# Fitting a minibinder to the loops of ribonuclease T1

A binding site made mostly of loops poses a problem of mixed chemistry. On this ribonuclease T1 from Glomerellales, charged and polar side chains lie among histidines, aromatic rings and exposed backbone. A binder must complement them all, and any polar group it buries needs a partner to replace the water it loses.

Target sequence: MHLGAAIIAALSLTGYAFPRQRPGYVRMLPRANDTEISCGQTEYTLTEVRSAADAACQHVEDGTTAGSSSYPHTYRNQEGFDFNGVEGPFVEFPMKTSGVYKGGKPGADRVIINEKCVLAGQITHTGANGNAFVGCEGTS

Starting 72-residue minibinder: QKTDLERAKELLEKLEYLFDKGVKEADKYIERAYFTLWLVDEEDNPEKKKEIYEKEIKFLEEKIKELEKKLQ

Predicted complex (target, then binder):
Amino acid sequence: MHLGAAIIAALSLTGYAFPRQRPGYVRMLPRANDTEISCGQTEYTLTEVRSAADAACQHVEDGTTAGSSSYPHTYRNQEGFDFNGVEGPFVEFPMKTSGVYKGGKPGADRVIINEKCVLAGQITHTGANGNAFVGCEGTS
Amino acid sequence: QKTDLERAKELLEKLEYLFDKGVKEADKYIERAYFTLWLVDEEDNPEKKKEIYEKEIKFLEEKIKELEKKLQ
């Protein structure tokens, strides 16, 4: 059980001032190096990964999805990724080189965060069988 | 009138309830349903979107009925 997201949702309904902000706590690689990662043949900068993760975190905190999509939503990790020891529950959110996903075609690539908005990894349908995922470069 | 997306989300909630009650087979149908929602979001043709929704909703309704018998 994690209090951060639940507390924000409960308190935002009372009309008290302020925007209730969770710190944008998304665990990212150091910004000094904007290293690319590959999902299939698509390469993402760490800035693009971070931007997608931050948007996912904001939606989780707000209880919203992007446009009329179903994203973000729970990712159950049936594939058994260890995510460098980051624990769930997880959500998945589309990751795109065209910008932060706002709805429309999600593409095959996802950023994964947990309920504390910690970045767990990146996964993709590209190269996977059926409805499965494989890890992008650096996710196992 | 509920949209197809709203109908699919309600069925997903039922599957999550079944999973939480110990019906572990629900998990694969949850993952299948989210994959189907991805396919719908990728589809440009509204008639194909509707066909995908109709097939998925019918499938999930049938599986939920089967899984509910295991909850006893």
């Amino acid at each position: 059980m994690h209090l951060g997201a639940a507390i924000i949702a409960a308190l935002s309904l009372t009309g008290y001032a302020f925007p209730r902000q969770r710190p944008g706590y998304v665990r990212m690689l150091p910004r000094a190096n904007d290293t690319e990662i590959s999902c299939g043949q698509t390469e993402y900068t760490l800035t693009e990964v971070r931007s997608a993760a931050d948007a996912a975190c904001q939606h989780v905190e707000d209880g919203t999805t992007a446009g009329s999509s179903s994203y973000p939503h729970t990712y159950r990790n049936q594939e058994g990724f260890d995510f460098n020891g980051v624990e769930g529950p997880f959500v998945e959110f589309p990751m795109k080189t065209s910008g932060v996903y706002k709805g429309g075609k999600p593409g095959a690539d996802r950023v994964i965060i947990n309920e504390k908005c910690v970045l767990a990894g990146q996964i993709t349908h590209t190269g996977a069988n059926g409805n499965a995922f494989v890890g992008c470069e650096g996710t196992s | 009138q509920k949209t197809d997306l709203e109908r699919a989300k309600e069925l997903l909630e039922k599957l999550e309830y079944l999973f939480d009650k110990g019906v572990k087979e629900a998990d694969k149908y949850i993952e299948r349903a989210y994959f189907t929602l991805w396919l719908v979001d990728e589809e440009d043709n509204p008639e194909k979107k509707k066909e995908i929704y109709e097939k998925e909703i019918k499938f999930l309704e049938e599986k939920i009925k089967e899984l509910e018998k295991k909850l006893q």

All structures and binding outcomes described here were computed, and none was measured in an assay.

The starting binder made most of its contacts through its second helix. Its Asp27 and Ile30, together with Glu16 from the first helix, surrounded the target's Arg76, while its Asp27 and Glu31 met the target's Gln78. Next came the binder's aromatic Tyr34, Phe35 and Trp38, which between them touched the target's His73, His125 and neighbouring loops. Beyond these, binder residues Asp41, Glu42 and Asp44 faced the target loop carrying Lys105 and Pro106.

Each variant carried a single binder mutation and was compared with the current lead, initially the starting design.

## Glu42Ile

The Glu42Ile variant was predicted to bind far less strongly than the current lead. Glu42, on the second helix, had rested against the target's Lys105 and Pro106 and hydrogen-bonded to the backbone of Gly107. Isoleucine's side chain cannot make that bond, a plausible reason why no reliable binding arrangement emerged.

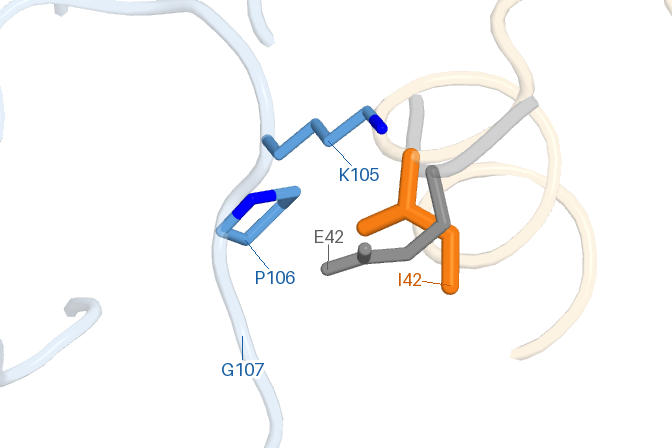
Glu42Ile overlaid on the earlier design's pose near Lys105, Pro106 and Gly107, with the old side chain gray, the new one orange and target residues blue. These views use one predicted model apiece and draw its polar contacts as dashes; only those that persist from model to model count as bonds in the text.

## Glu16Asp

Against the current lead, Glu16Asp left predicted binding about the same. The shorter acid still formed a salt bridge with the target's Arg76, and the binder's Phe19 came to lie against that arginine. The first helix apparently accommodated either length, and the lead kept Glu16.

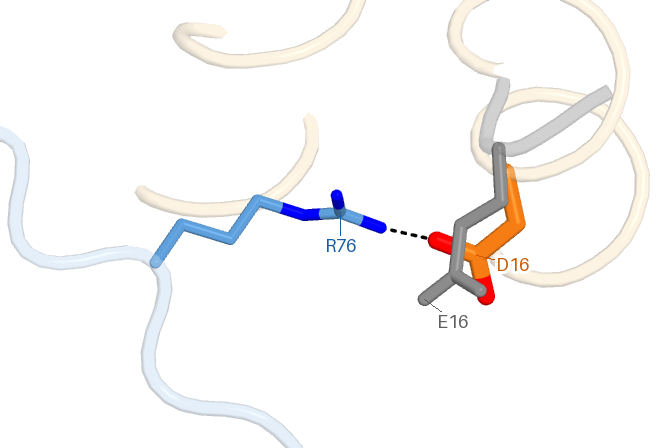
Glu16Asp beside the target's Arg76.

## Asp44Asn

Upon Asp44Asn, the complex was predicted to form less readily. Asp44, in the loop after the second helix, had made a salt bridge with the target's Lys105. Asparagine is similar in size but neutral, so the lost charge probably mattered, although the variant's placement was too uncertain to interpret.

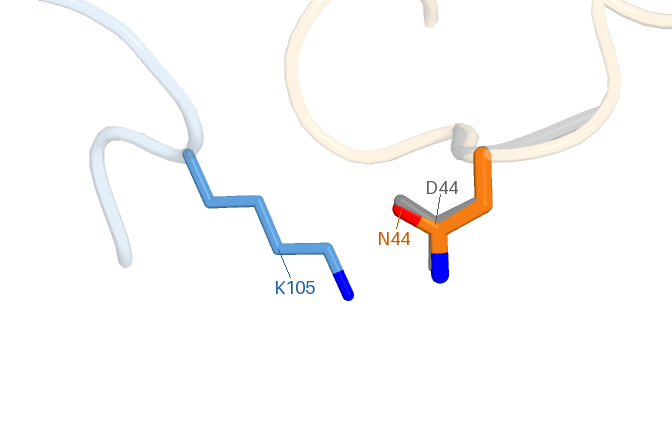
Asp44Asn beside the target's Lys105.

## Trp38Tyr

With Trp38Tyr, modelled binding improved, and the variant became the current lead. Tyrosine kept tryptophan's contacts with the target's Pro106, Gly107, Ala108 and His125 but gave up a hydrogen bond to the Gly107 backbone. The smaller ring may have fitted this loop more comfortably, though the contacts alone did not explain the gain.

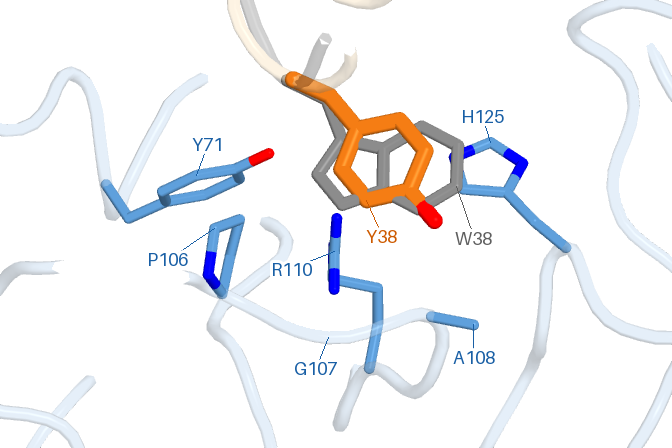
Trp38Tyr among the target's Tyr71, Pro106, Gly107, Ala108, Arg110 and His125.

## Phe35Asn

Phe35Asn gave a much poorer predicted binder. In the middle of the second helix, phenylalanine had covered the target's His125, Gly130 and Asn131, whereas asparagine reached only Asn131. The binder's Tyr38 also lost touch with Gly107 and Ala108, and new contacts appeared at the target's Ser69 and Ser70, suggesting that the binder shifted without the ring.

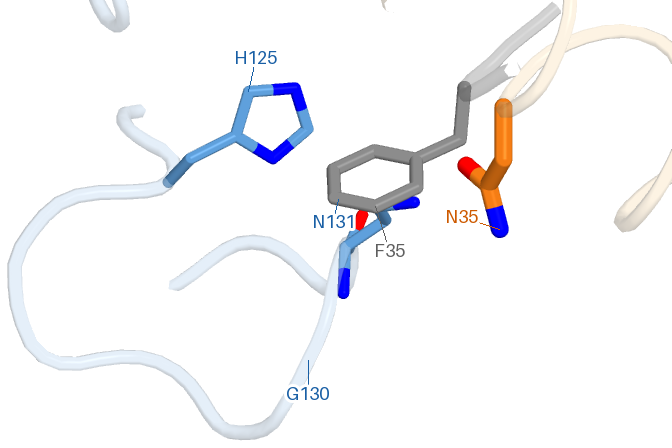
Phe35Asn near the target's His125, Gly130 and Asn131.

## Glu31Thr

The Glu31Thr variant was expected to bind more strongly than the current lead, which it replaced. Glutamate, on the second helix, had merely leaned against the target's Gln78; threonine kept that contact and added a hydrogen bond to it. A neutral side chain may also have been easier to accommodate near the target's acidic Glu79.

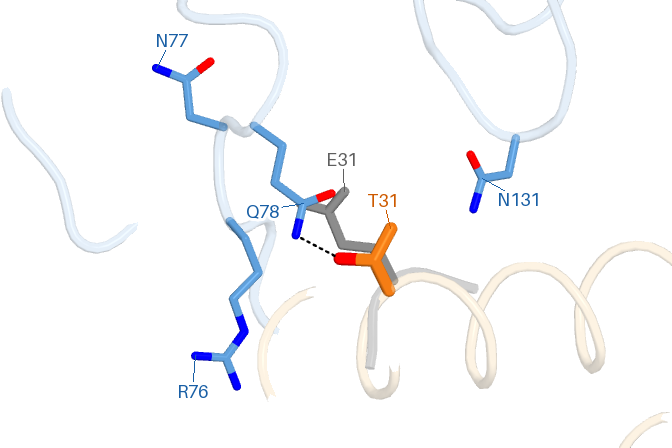
Glu31Thr near the target's Arg76, Asn77, Gln78 and Asn131.

## Phe35Asn again

Against the lead that now carried Thr31, Phe35Asn was predicted to make a poorer binder. Asparagine hydrogen-bonded to the backbone of the target's Asn131, and the binder's Leu39 also reached that residue. However, position 35 again lost the target's His125, and the new bond apparently could not replace the ring's packing.

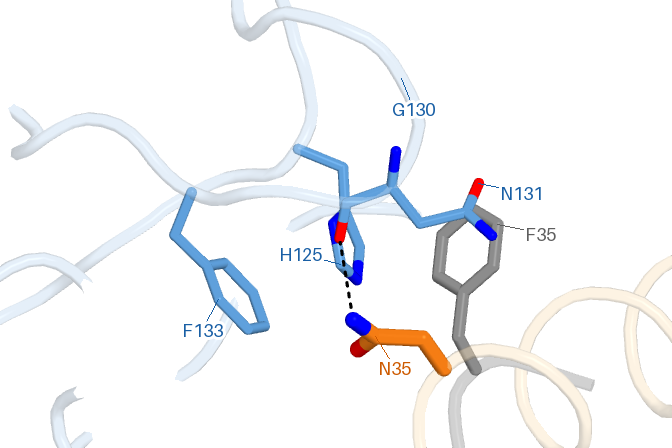
Phe35Asn near the target's His125, Gly130, Asn131 and Phe133.

## Asp27Thr

Upon Asp27Thr, the modelled complex formed about as readily as before. Aspartate, early in the second helix, had made a salt bridge with the target's Arg76 and hydrogen bonds with Gln78, while threonine simply rested against Gln78. Those polar interactions may have barely repaid the cost of displacing water. The lead retained Asp27.

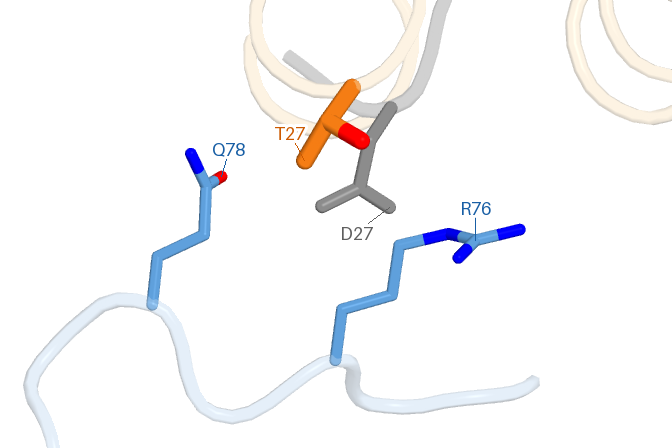
Asp27Thr beside the target's Arg76 and Gln78.

## Phe19Ala

With Phe19Ala, predicted binding grew stronger, and the mutation was carried forward. Neither side chain at this first-helix position did more than graze the target's Arg76. Elsewhere, the binder's Asp20 gained a salt bridge with Arg76 and its Lys9 reached the target's Ser70, while Asp27 lost its hydrogen bonds to Gln78. Removing the bulky ring may have let the first helix settle more favorably against the target.

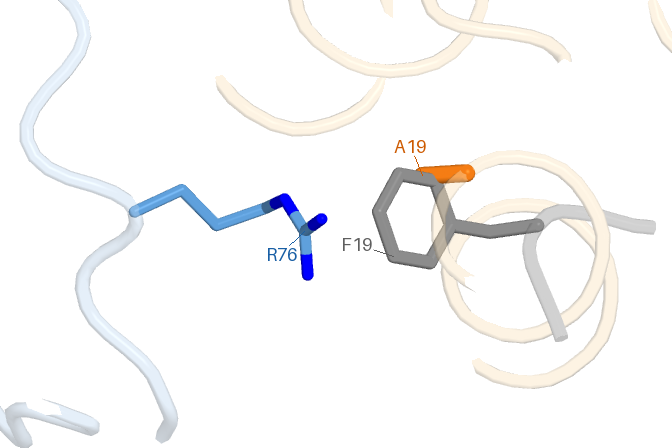
Phe19Ala beside the target's Arg76.

## Phe35Asn in the Ala19 background

Phe35Asn gave a weaker predicted binder than the current lead. Asparagine again bonded to the backbone of the target's Asn131 and lost His125. The binder's Asp20 also lost its bridge to Arg76, and Tyr38 its contact with Pro106. The recurring penalty suggested a need for phenylalanine that the surrounding mutations had not relieved.

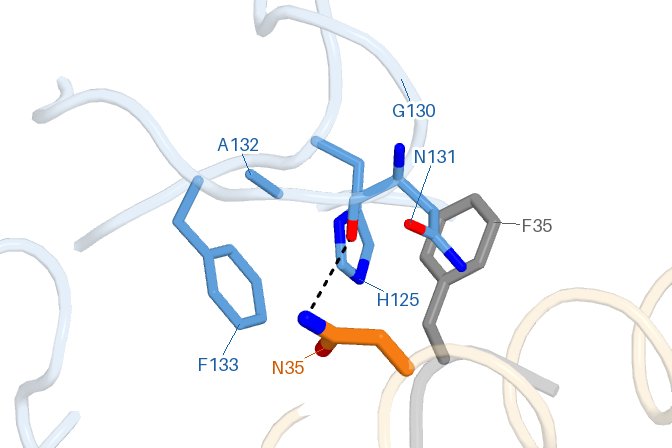
Phe35Asn near the target's His125, Gly130, Asn131, Ala132 and Phe133.

## Glu16Val

The Glu16Val variant was computed to bind far less strongly than the current lead, and it yielded no dependable model of the complex. Valine removed the salt bridge to the target's Arg76 and also placed a side chain that branches close to the backbone in the first helix. This variant alone could not separate the effects of charge and shape.

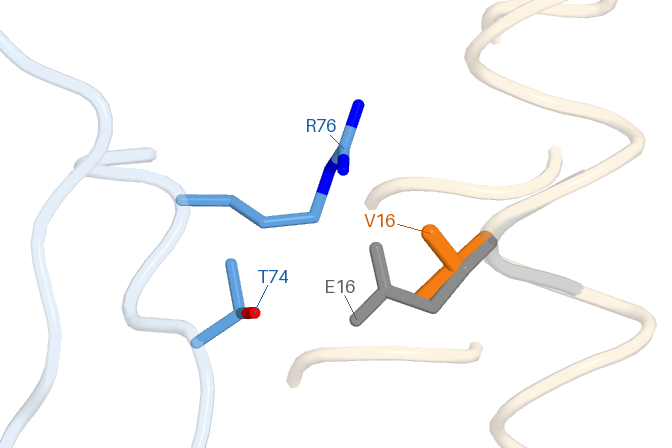
Glu16Val overlaid on the earlier design's pose near the target's Thr74 and Arg76.

## Phe35Met

Against the current lead, Phe35Met was predicted to leave a much poorer binder. Methionine kept the target's His125 and Asn131 and even reached Ala132 and Phe133, but the binder's Asp20 lost its salt bridge to Arg76. Touching more residues was therefore no guarantee of a better fit. Taken with the asparagine variants, this suggested that the site preferred a flat, rigid ring.

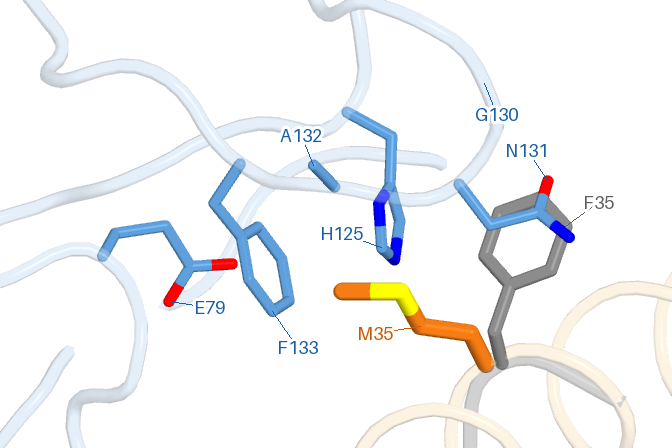
Phe35Met among the target's Glu79, His125, Gly130, Asn131, Ala132 and Phe133.

## Glu42Tyr

Upon Glu42Tyr, the complex was predicted to form far less readily, and the binder could not be placed with confidence. Tyrosine can form hydrogen bonds but, like isoleucine, carries no charge. Both results suggested that glutamate was well suited to bonding with the target's Gly107 backbone beside the positive Lys105.

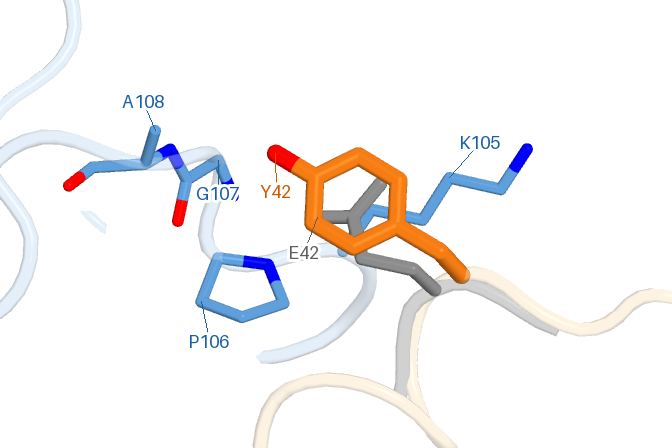
Glu42Tyr overlaid on the earlier design's pose near the target's Lys105, Pro106, Gly107 and Ala108.

## Thr31Gln

With Thr31Gln, computed binding improved, and the variant became the current lead. By this stage, threonine only brushed the target's Gln78 and Asn131. The longer glutamine hydrogen-bonded to Glu79 and the Asn131 backbone and lay against Phe133. The binder's Phe35 regained the target's Gly130, although its Lys9 left Ser70. Glutamine has the reach of the original glutamate, but its neutral amide can donate hydrogen bonds, which probably suited a position facing an acid.

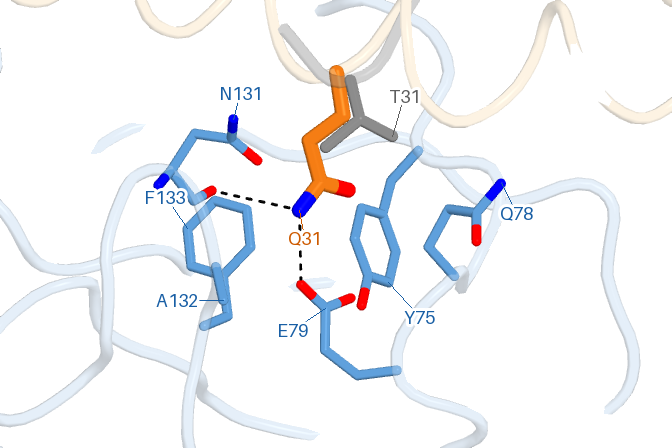
Thr31Gln among the target's Tyr75, Gln78, Glu79, Asn131, Ala132 and Phe133.

## Glu16Met

Glu16Met brought no appreciable change in predicted binding, and the lead kept Glu16. Methionine gave up the salt bridge to the target's Arg76 and made only a glancing contact with Thr74. The bridge thus appeared dispensable here, perhaps because the binder's Asp20 and Asp27 still served Arg76. Since aspartate and methionine were both tolerated, valine's penalty more likely came from its shape than from lost charge alone.

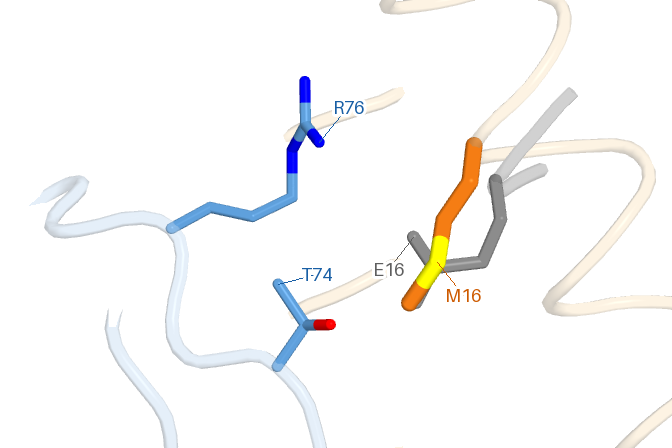
Glu16Met near the target's Thr74 and Arg76.

## Asp41Met

The Asp41Met variant was predicted to bind much less strongly than the current lead. Both side chains touched the target's Pro106 from late in the second helix, but with methionine the binder's Asp20 lost its salt bridge to Arg76 and Asp27 no longer lay against that arginine. A new hydrogen bond from the binder's Lys9 to the target's Ser68 backbone did not compensate. The longer, neutral side chain may have disturbed the binder's seating, though its local contact offered no explanation.

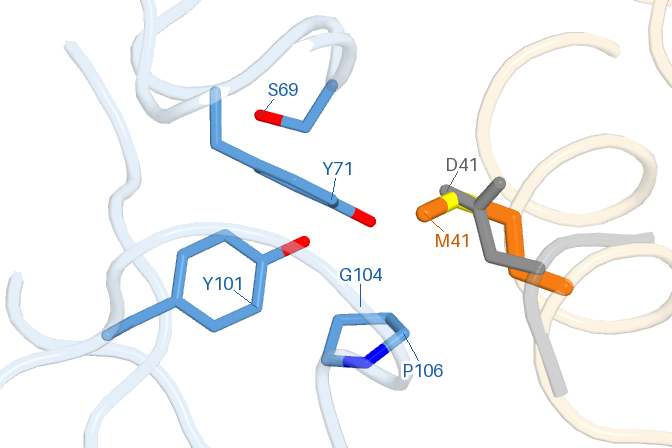
Asp41Met near the target's Ser69, Tyr71, Tyr101, Gly104 and Pro106.

## The resulting design

The best design overall carried Phe19Ala, Trp38Tyr and Glu31Gln, the last reached by way of threonine. It was predicted to bind far better than the starting design, through a confidently modelled interface.

Final sequence: QKTDLERAKELLEKLEYLADKGVKEADKYIQRAYFTLYLVDEEDNPEKKKEIYEKEIKFLEEKIKELEKKLQ

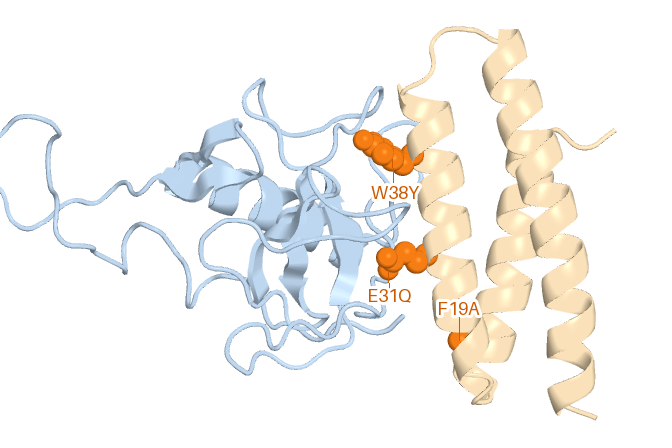
The whole final complex, with the target pale blue, the binder pale orange and side chains that differ from the start as orange spheres.

## What the target asks of a binder

The predictions favored an aromatic centre on the binder's second helix: phenylalanine at position 35 against the target's His125 and Asn131, and tyrosine rather than tryptophan at 38 against Pro106 through Ala108. At binder position 31, they favored a neutral hydrogen-bonding side chain, especially glutamine, which could reach the target's Glu79 and Asn131 backbone.

Along the target's Lys105 loop, they favored keeping the binder's Asp41, Glu42 and Asp44. Around the target's Arg76 there was more freedom: the binder's Glu16, Asp20 and Asp27 all formed salt bridges, but those from 16 and 27 could each be given up in the backgrounds tested. A small residue at binder position 19 was preferred to phenylalanine. The binder's Ile30 and Tyr34 also lay in the interface but were never varied.

The changes to avoid, according to the predictions, were asparagine or methionine at binder position 35, valine at 16, and uncharged replacements for the acids at 41, 42 and 44.